# Editing a nanobody against a Vagococcus DUF1659 protein

The target is a DUF1659 domain-containing protein from Vagococcus, or possibly one domain of it.

Target sequence: MKQWESTSLEVYFDVEGETSPKKVSLRNVVQEPEEEAVKGLGQTLGTLSPEEQSYNSSVIVNKSRVL

Starting nanobody, numbered sequentially along the chain: QVQLVESGGGPVEAGGSLRLSCAASGRTSSILLMAWFRQAPGKEREFLSVLFWKPGIRSIADSVKGRFTMSRDPAKITVYLQMNGLKPEDTAVYYCAAASRVPLEVLDSPSSYSDWGQGTQVTVSS

Computed backbone of the complex, before any changes:
Amino acid sequence: MKQWESTSLEVYFDVEGETSPKKVSLRNVVQEPEEEAVKGLGQTLGTLSPEEQSYNSSVIVNKSRVL
Amino acid sequence: QVQLVESGGGPVEAGGSLRLSCAASGRTSSILLMAWFRQAPGKEREFLSVLFWKPGIRSIADSVKGRFTMSRDPAKITVYLQMNGLKPEDTAVYYCAAASRVPLEVLDSPSSYSDWGQGTQVTVSS
């Protein structure tokens, strides 16, 4: 039996002058977040930093326990 | 300038429920996120939950997952904290906070938020 435990988001940004994307993690978000909502979140987070960075993509991480 | 006013606190019995509200006024169009924190006597402010106004995504701290839920009224700049299964250790002053800019790595830090309410007391008795 599979039981959902949590969903988290990993939001990635390309930062000017850096070779690796920057990651922001959000814990315990709603199960099955809407795609457009996740994109909108990425755009919102992109306005929070003084550095030039652009939203790259998001990863939705689901954790379930198999009993 | 943004003004935040919390309400809905008060005494409640253990196992009970409360719903806190936080109404924003002033220059509210600049608000990107709103958050709930709490501070128990002699302790530091503890992050509880954040809501990103667009797109409405919420994140909640592990310590209250399954008991507390943050929500918003889409018609007003108002957020709520629904608190269920309250315990004496939930006794604290509950604060609403808002920001238009926050460093990405410190969303759960009180120092990241520029606007704060005065707080509302929640007291949970056994």

Every structure and every verdict on binding here is computed, not measured.

## S to R at position 59

What happens when the binder's S59, in CDR2, becomes a long, charged arginine?

Result: Predicted binding is far weaker, and the starting design remains the parent sequence. S59 rests against the target's L26 and hydrogen-bonds to the backbone of target R27. The mutant cannot be placed reliably, so its contacts are unknown. Arginine may be too large to sit so near the target's strand.

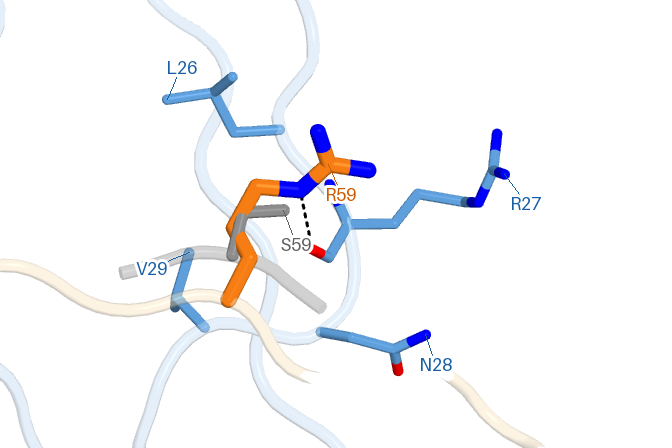
S to R at position 59, with the old side chain in gray, the new one in orange, and target L26, R27, N28 and V29 in blue. Throughout, dashed lines are the polar contacts of just the one model drawn; the text follows the consensus of the predictions, so the two can differ.

## F to V at position 52

How does the binder fare with valine in place of this CDR2 aromatic ring?

Result: The edit is expected to help, and this mutant becomes the parent sequence. F52 lies against target L26, L41 and L45, whereas V52 meets L41 and T44 on the helix. The binder's I57 also loses touch with target V38. A compact hydrophobic group may let the loop settle more comfortably, despite reaching less far.

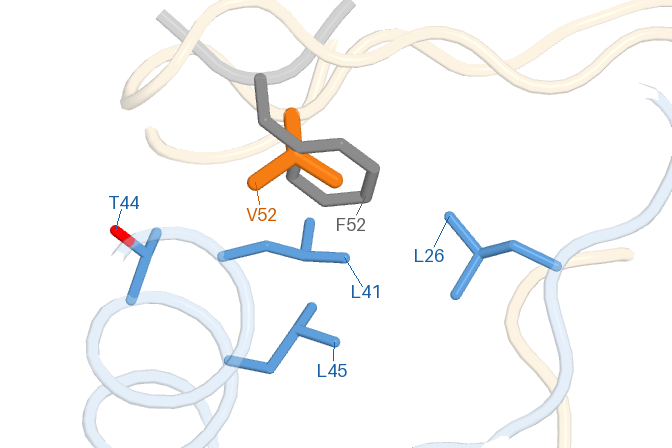
F to V at position 52, beside target L26, L41, T44 and L45.

## P to F at position 55

What if the proline in CDR2 gives way to phenylalanine?

Result: This is predicted to be harmful, so P55 stays. Both residues touch target A37, G40 and L41, but the surroundings shift. The binder's L107 gains target L26, while its L33 leaves target L48, V52 leaves target T44, and K54 loses its backbone hydrogen bond to T44. The larger ring probably nudges the loop away from the helix.

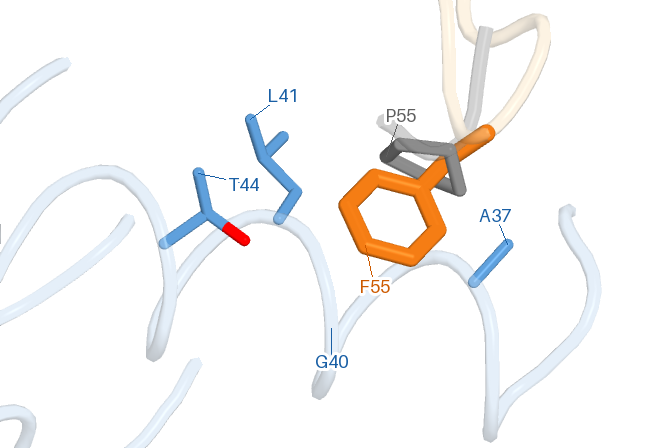
P to F at position 55, beside target A37, G40, L41 and T44.

## E to W at position 105

In CDR3, what comes of exchanging an acid for tryptophan?

Result: Predicted binding is stronger, and W105 enters the parent sequence. E105 forms a salt bridge with target K22. Tryptophan gives that up and spreads over target F13, V15, K22, K23 and V24, while the binder's R101 leaves target P50. A broad ring plausibly suits these partly hydrophobic strands, though removing the glutamate could matter too.

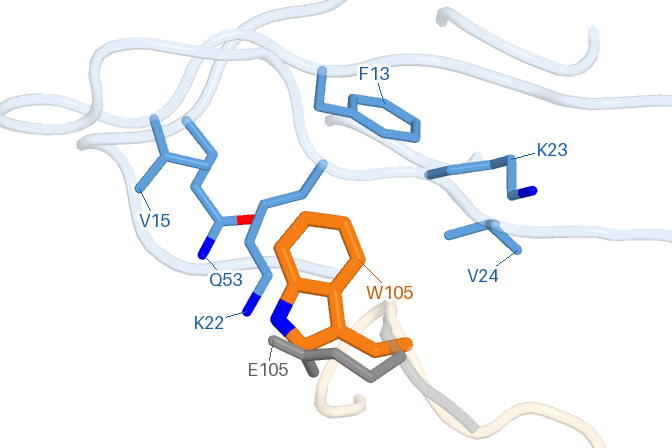
E to W at position 105, beside target F13, V15, K22, K23, V24 and Q53.

## P to S at position 103

Does it matter whether CDR3 has a rigid proline or a serine here?

Result: The edit is predicted to be harmless but brings no clear gain, so the parent sequence keeps P103. Neither residue makes lasting contact with the target, and the loop apparently tolerates the extra freedom.

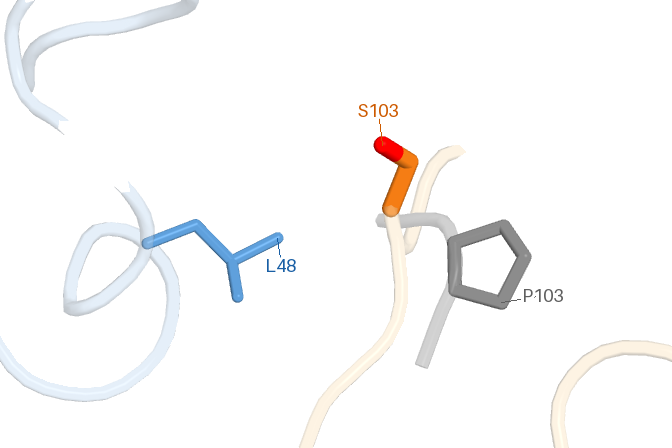
P to S at position 103, with target L48.

## L to M at position 104

What does a more flexible hydrophobic side chain do at the next CDR3 position?

Result: Predicted binding is about the same, and L104 is retained. Leucine touches target F13, L45 and S49. Methionine keeps F13 and trades the others for V15 and Q53, which seems to be an even exchange.

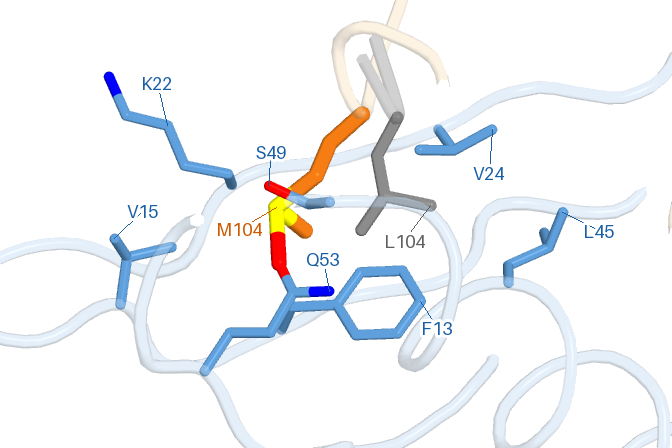
L to M at position 104, beside target F13, V15, L45, S49 and Q53.

## I to Y at position 57

How does tyrosine compare with isoleucine at this CDR2 position?

Result: The edit is expected to hurt and is not kept. I57 nestles among target L9, V29, A37 and L41. Tyrosine loses V29, reaches V30 and P33, and hydrogen-bonds to the backbone of target E34. The contacts do not explain the setback, but they show that an added hydrogen bond need not improve a design.

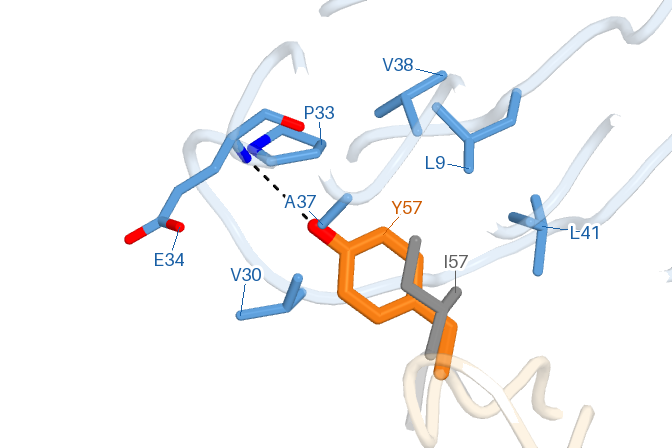
I to Y at position 57, beside target L9, V30, P33, E34, A37 and L41.

## V to S at position 102

What follows when this CDR3 valine becomes a small, polar serine?

Result: The edit is predicted to be helpful, and S102 joins the parent sequence. V102 leans on target L48 and shares a backbone-to-backbone hydrogen bond with it. Serine keeps the bond without the packing. Perhaps a smaller side chain lets the backbones pair more easily, although the contacts alone do not establish why.

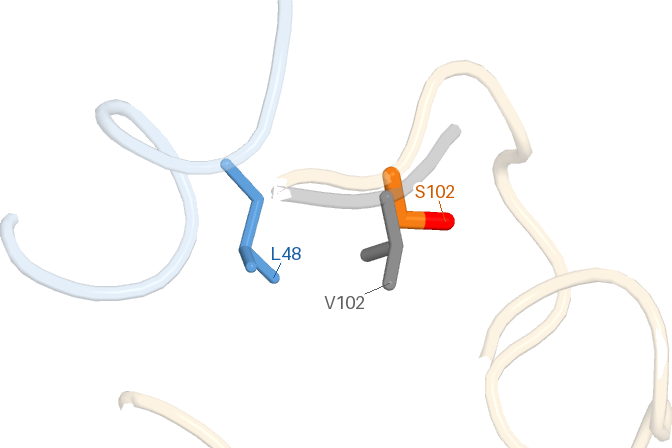
V to S at position 102, beside target L48.

## L to F at position 32

Turning to CDR1, what is the effect of an aromatic ring in place of leucine?

Result: Predicted binding is weaker, so L32 remains. Leucine lies across T44, T47 and L48 of the target helix. Phenylalanine misses T47, and the binder's W105 loses target F13. The bulkier ring may shift how the nanobody sits.

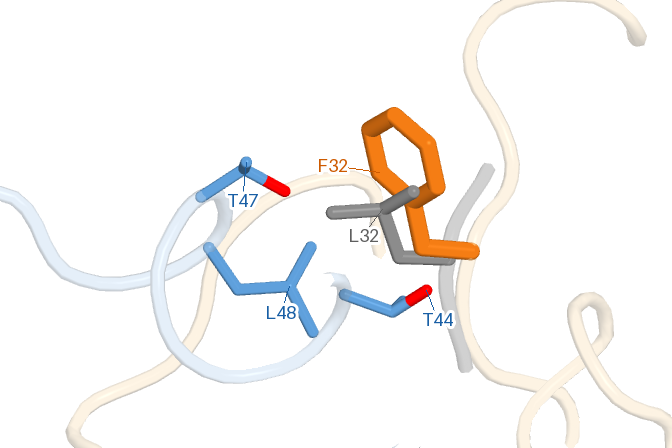
L to F at position 32, beside target T44, T47 and L48.

## K to F at position 54

What happens if a CDR2 lysine is swapped for an uncharged phenylalanine?

Result: The edit is expected to make little difference, and K54 stays. Either residue hydrogen-bonds to target T44 through its own backbone, which likely explains why the side chain matters so little. The binder's L104 picks up target L48 without evident benefit.

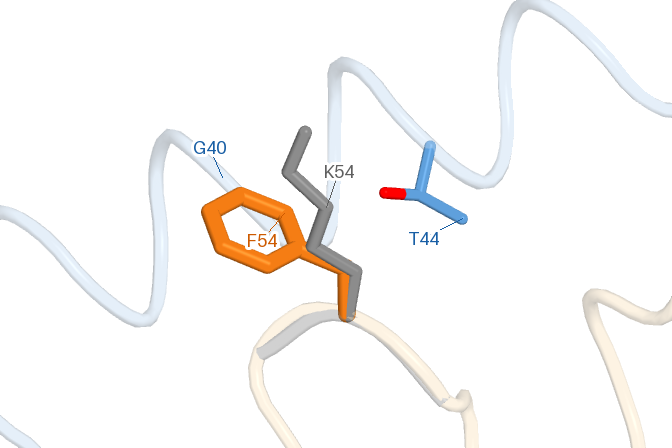
K to F at position 54, beside target G40 and T44.

## W to D at position 105

How does the present parent sequence respond to aspartate in place of its CDR3 tryptophan?

Result: Predicted binding holds roughly steady, and W105 is kept. Tryptophan here covers target F13, V15, K22, V24 and Q53, while aspartate touches only K22. The binder's L32 loses target T47, and its K65 loses a hydrogen bond to target N28. Meanwhile L104 gains target L48 and S49, which may compensate. Tryptophan's advantage over glutamate therefore does not mean that a large ring is required.

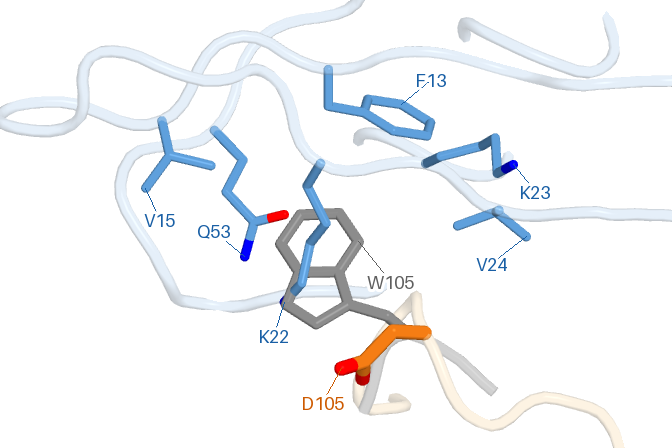
W to D at position 105, beside target F13, V15, K22, V24 and Q53.

## V to F at position 52

With CDR3 now altered, what does restoring the original phenylalanine in CDR2 do?

Result: It is expected to hurt badly, and V52 stays. Valine now touches target L41, T44 and L45, and phenylalanine trades T44 for L26. The binder's I57 regains target V38, but in CDR1, L32 loses target T44 and T47, and L33 loses target L48. Again the ring seems to fit poorly against the helix.

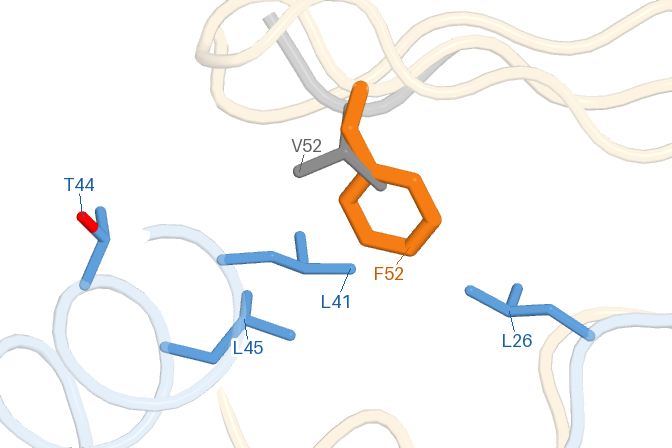
V to F at position 52, beside target L26, L41, T44 and L45.

## R to V at position 58

What about replacing this CDR2 arginine with a short, branched valine?

Result: Predicted binding is stronger, so the parent sequence takes V58. Arginine only grazes target N28 and V29, and valine just as faintly brushes these and V30. Such slight contacts do not account for the gain. Valine favors an extended backbone and might steady the stretch carrying the binder's I57 and S59.

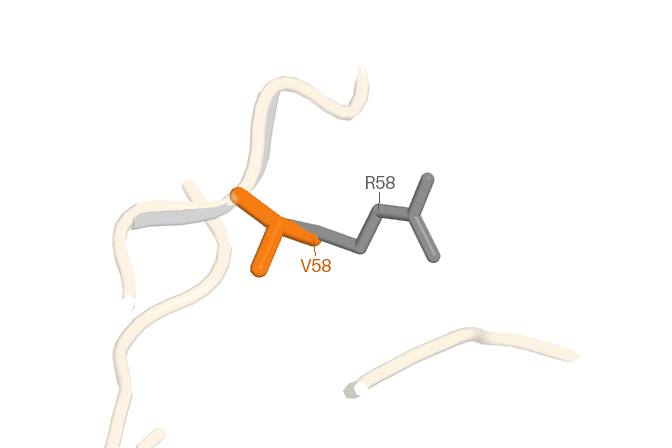
R to V at position 58, with no target residue near enough to be drawn.

## V to F at position 52, alongside V58

How does phenylalanine at 52 fare now that the binder carries V58?

Result: The edit is predicted to be very harmful, and V52 is retained. The ring again exchanges target T44 for L26 while keeping L41 and L45. This time the binder's W105 loses target V15, and the CDR1 losses do not recur. The common thread is the ring lacking valine's contact with T44, which suggests a problem of local fit.

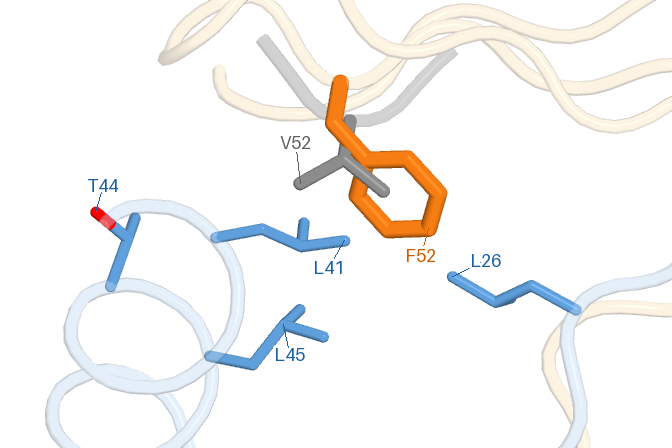
V to F at position 52 in the V58 background, beside target L26, L41, T44 and L45.

## I to Y at position 57, alongside V58

What does tyrosine at 57 do in a binder that now has V58 and S102?

Result: Predicted binding is essentially unchanged, so I57 stays. Tyrosine keeps target A37 and L41, swaps L9 and V29 for V30 and P33, and again bonds to the E34 backbone. Its earlier penalty is absent, so the cost seems to depend on the surrounding sequence, but in neither setting does it beat isoleucine.

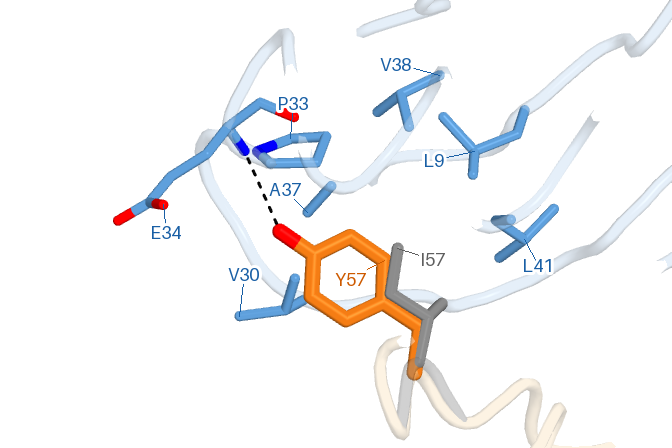
I to Y at position 57 in the V58 background, beside target L9, V30, P33, E34, A37 and L41.

## L to S at position 32

What if the CDR1 leucine shrinks to serine?

Result: This is predicted to be harmless, though without an advantage L32 is kept. Serine holds on to target L48 and lets go of T44 and T47. Taken with the phenylalanine mutant, this suggests that excess bulk costs more here than lost packing.

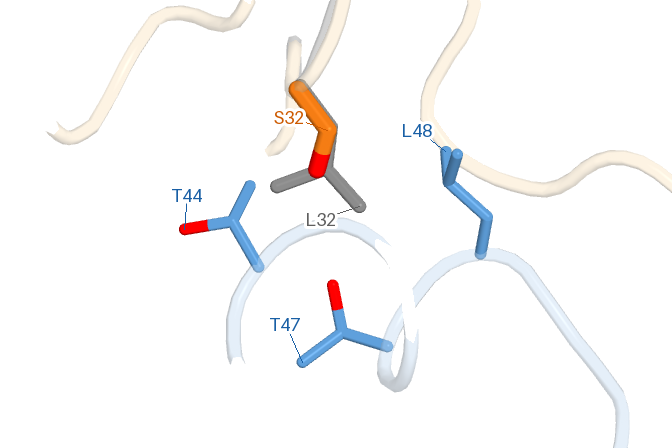
L to S at position 32, beside target T44, T47 and L48.

## P to Y at position 55

How does tyrosine behave in place of the CDR2 proline?

Result: Predicted binding is much weaker, and P55 remains. Tyrosine adds target G40 to proline's contacts with A37 and L41. However, the binder's V52 loses target T44 and L45, and its L32 loses target T47. Both aromatics tried here separate V52 from T44, suggesting that the loop needs proline's compactness, its rigidity, or both.

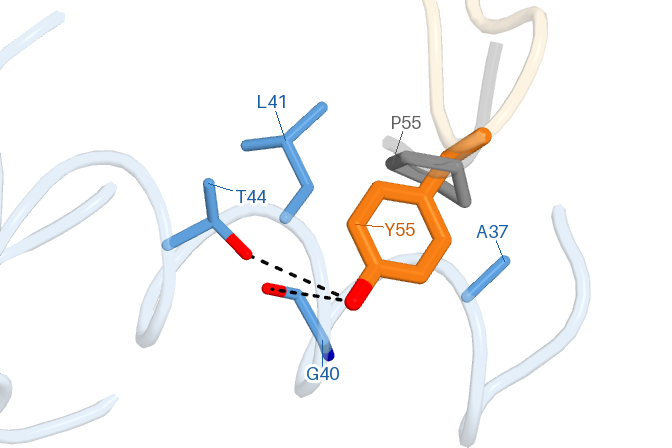
P to Y at position 55, beside target A37, G40, L41 and T44.

## The best design and what the target wants

The best design carries F to V at position 52, R to V at position 58, V to S at position 102 and E to W at position 105. Its predicted binding is far stronger than that of the starting design, and its interface is modelled with confidence.

Final sequence: QVQLVESGGGPVEAGGSLRLSCAASGRTSSILLMAWFRQAPGKEREFLSVLVWKPGIVSIADSVKGRFTMSRDPAKITVYLQMNGLKPEDTAVYYCAAASRSPLWVLDSPSSYSDWGQGTQVTVSS

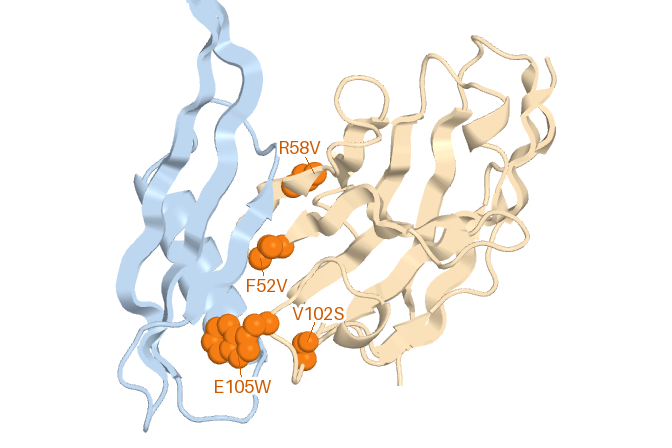
The whole final complex, with the target in pale blue, the binder in pale orange, and side chains that differ from the start as orange spheres.

Along the target helix from A37 to L48, the predictions favor compact, mostly hydrophobic side chains: the binder's V52, P55 and I57, supported by L32 and L33. Aromatics are best avoided at 52 and 55 above all, and also at 32, while tyrosine at 57 is neutral at best.

Backbone hydrogen bonds link binder position 54 to target T44, where lysine and phenylalanine serve equally, and position 102 to target L48, where serine is preferred to valine.

Near target L26 to N28, the predictions favor the small S59 over arginine, and valine over arginine at neighboring 58. The framework contributes too, although these positions are untested: I60 bonds through its backbone to target R27 and N28, D62 forms a salt bridge with R27, and K65 bonds to the backbone of target E5.

Over target F13, V15, K22 and V24, the predictions favor tryptophan over glutamate at binder position 105, though aspartate does about as well as tryptophan. Overall, they favor side chains that fit without disturbing their neighbors over ones that merely add contacts.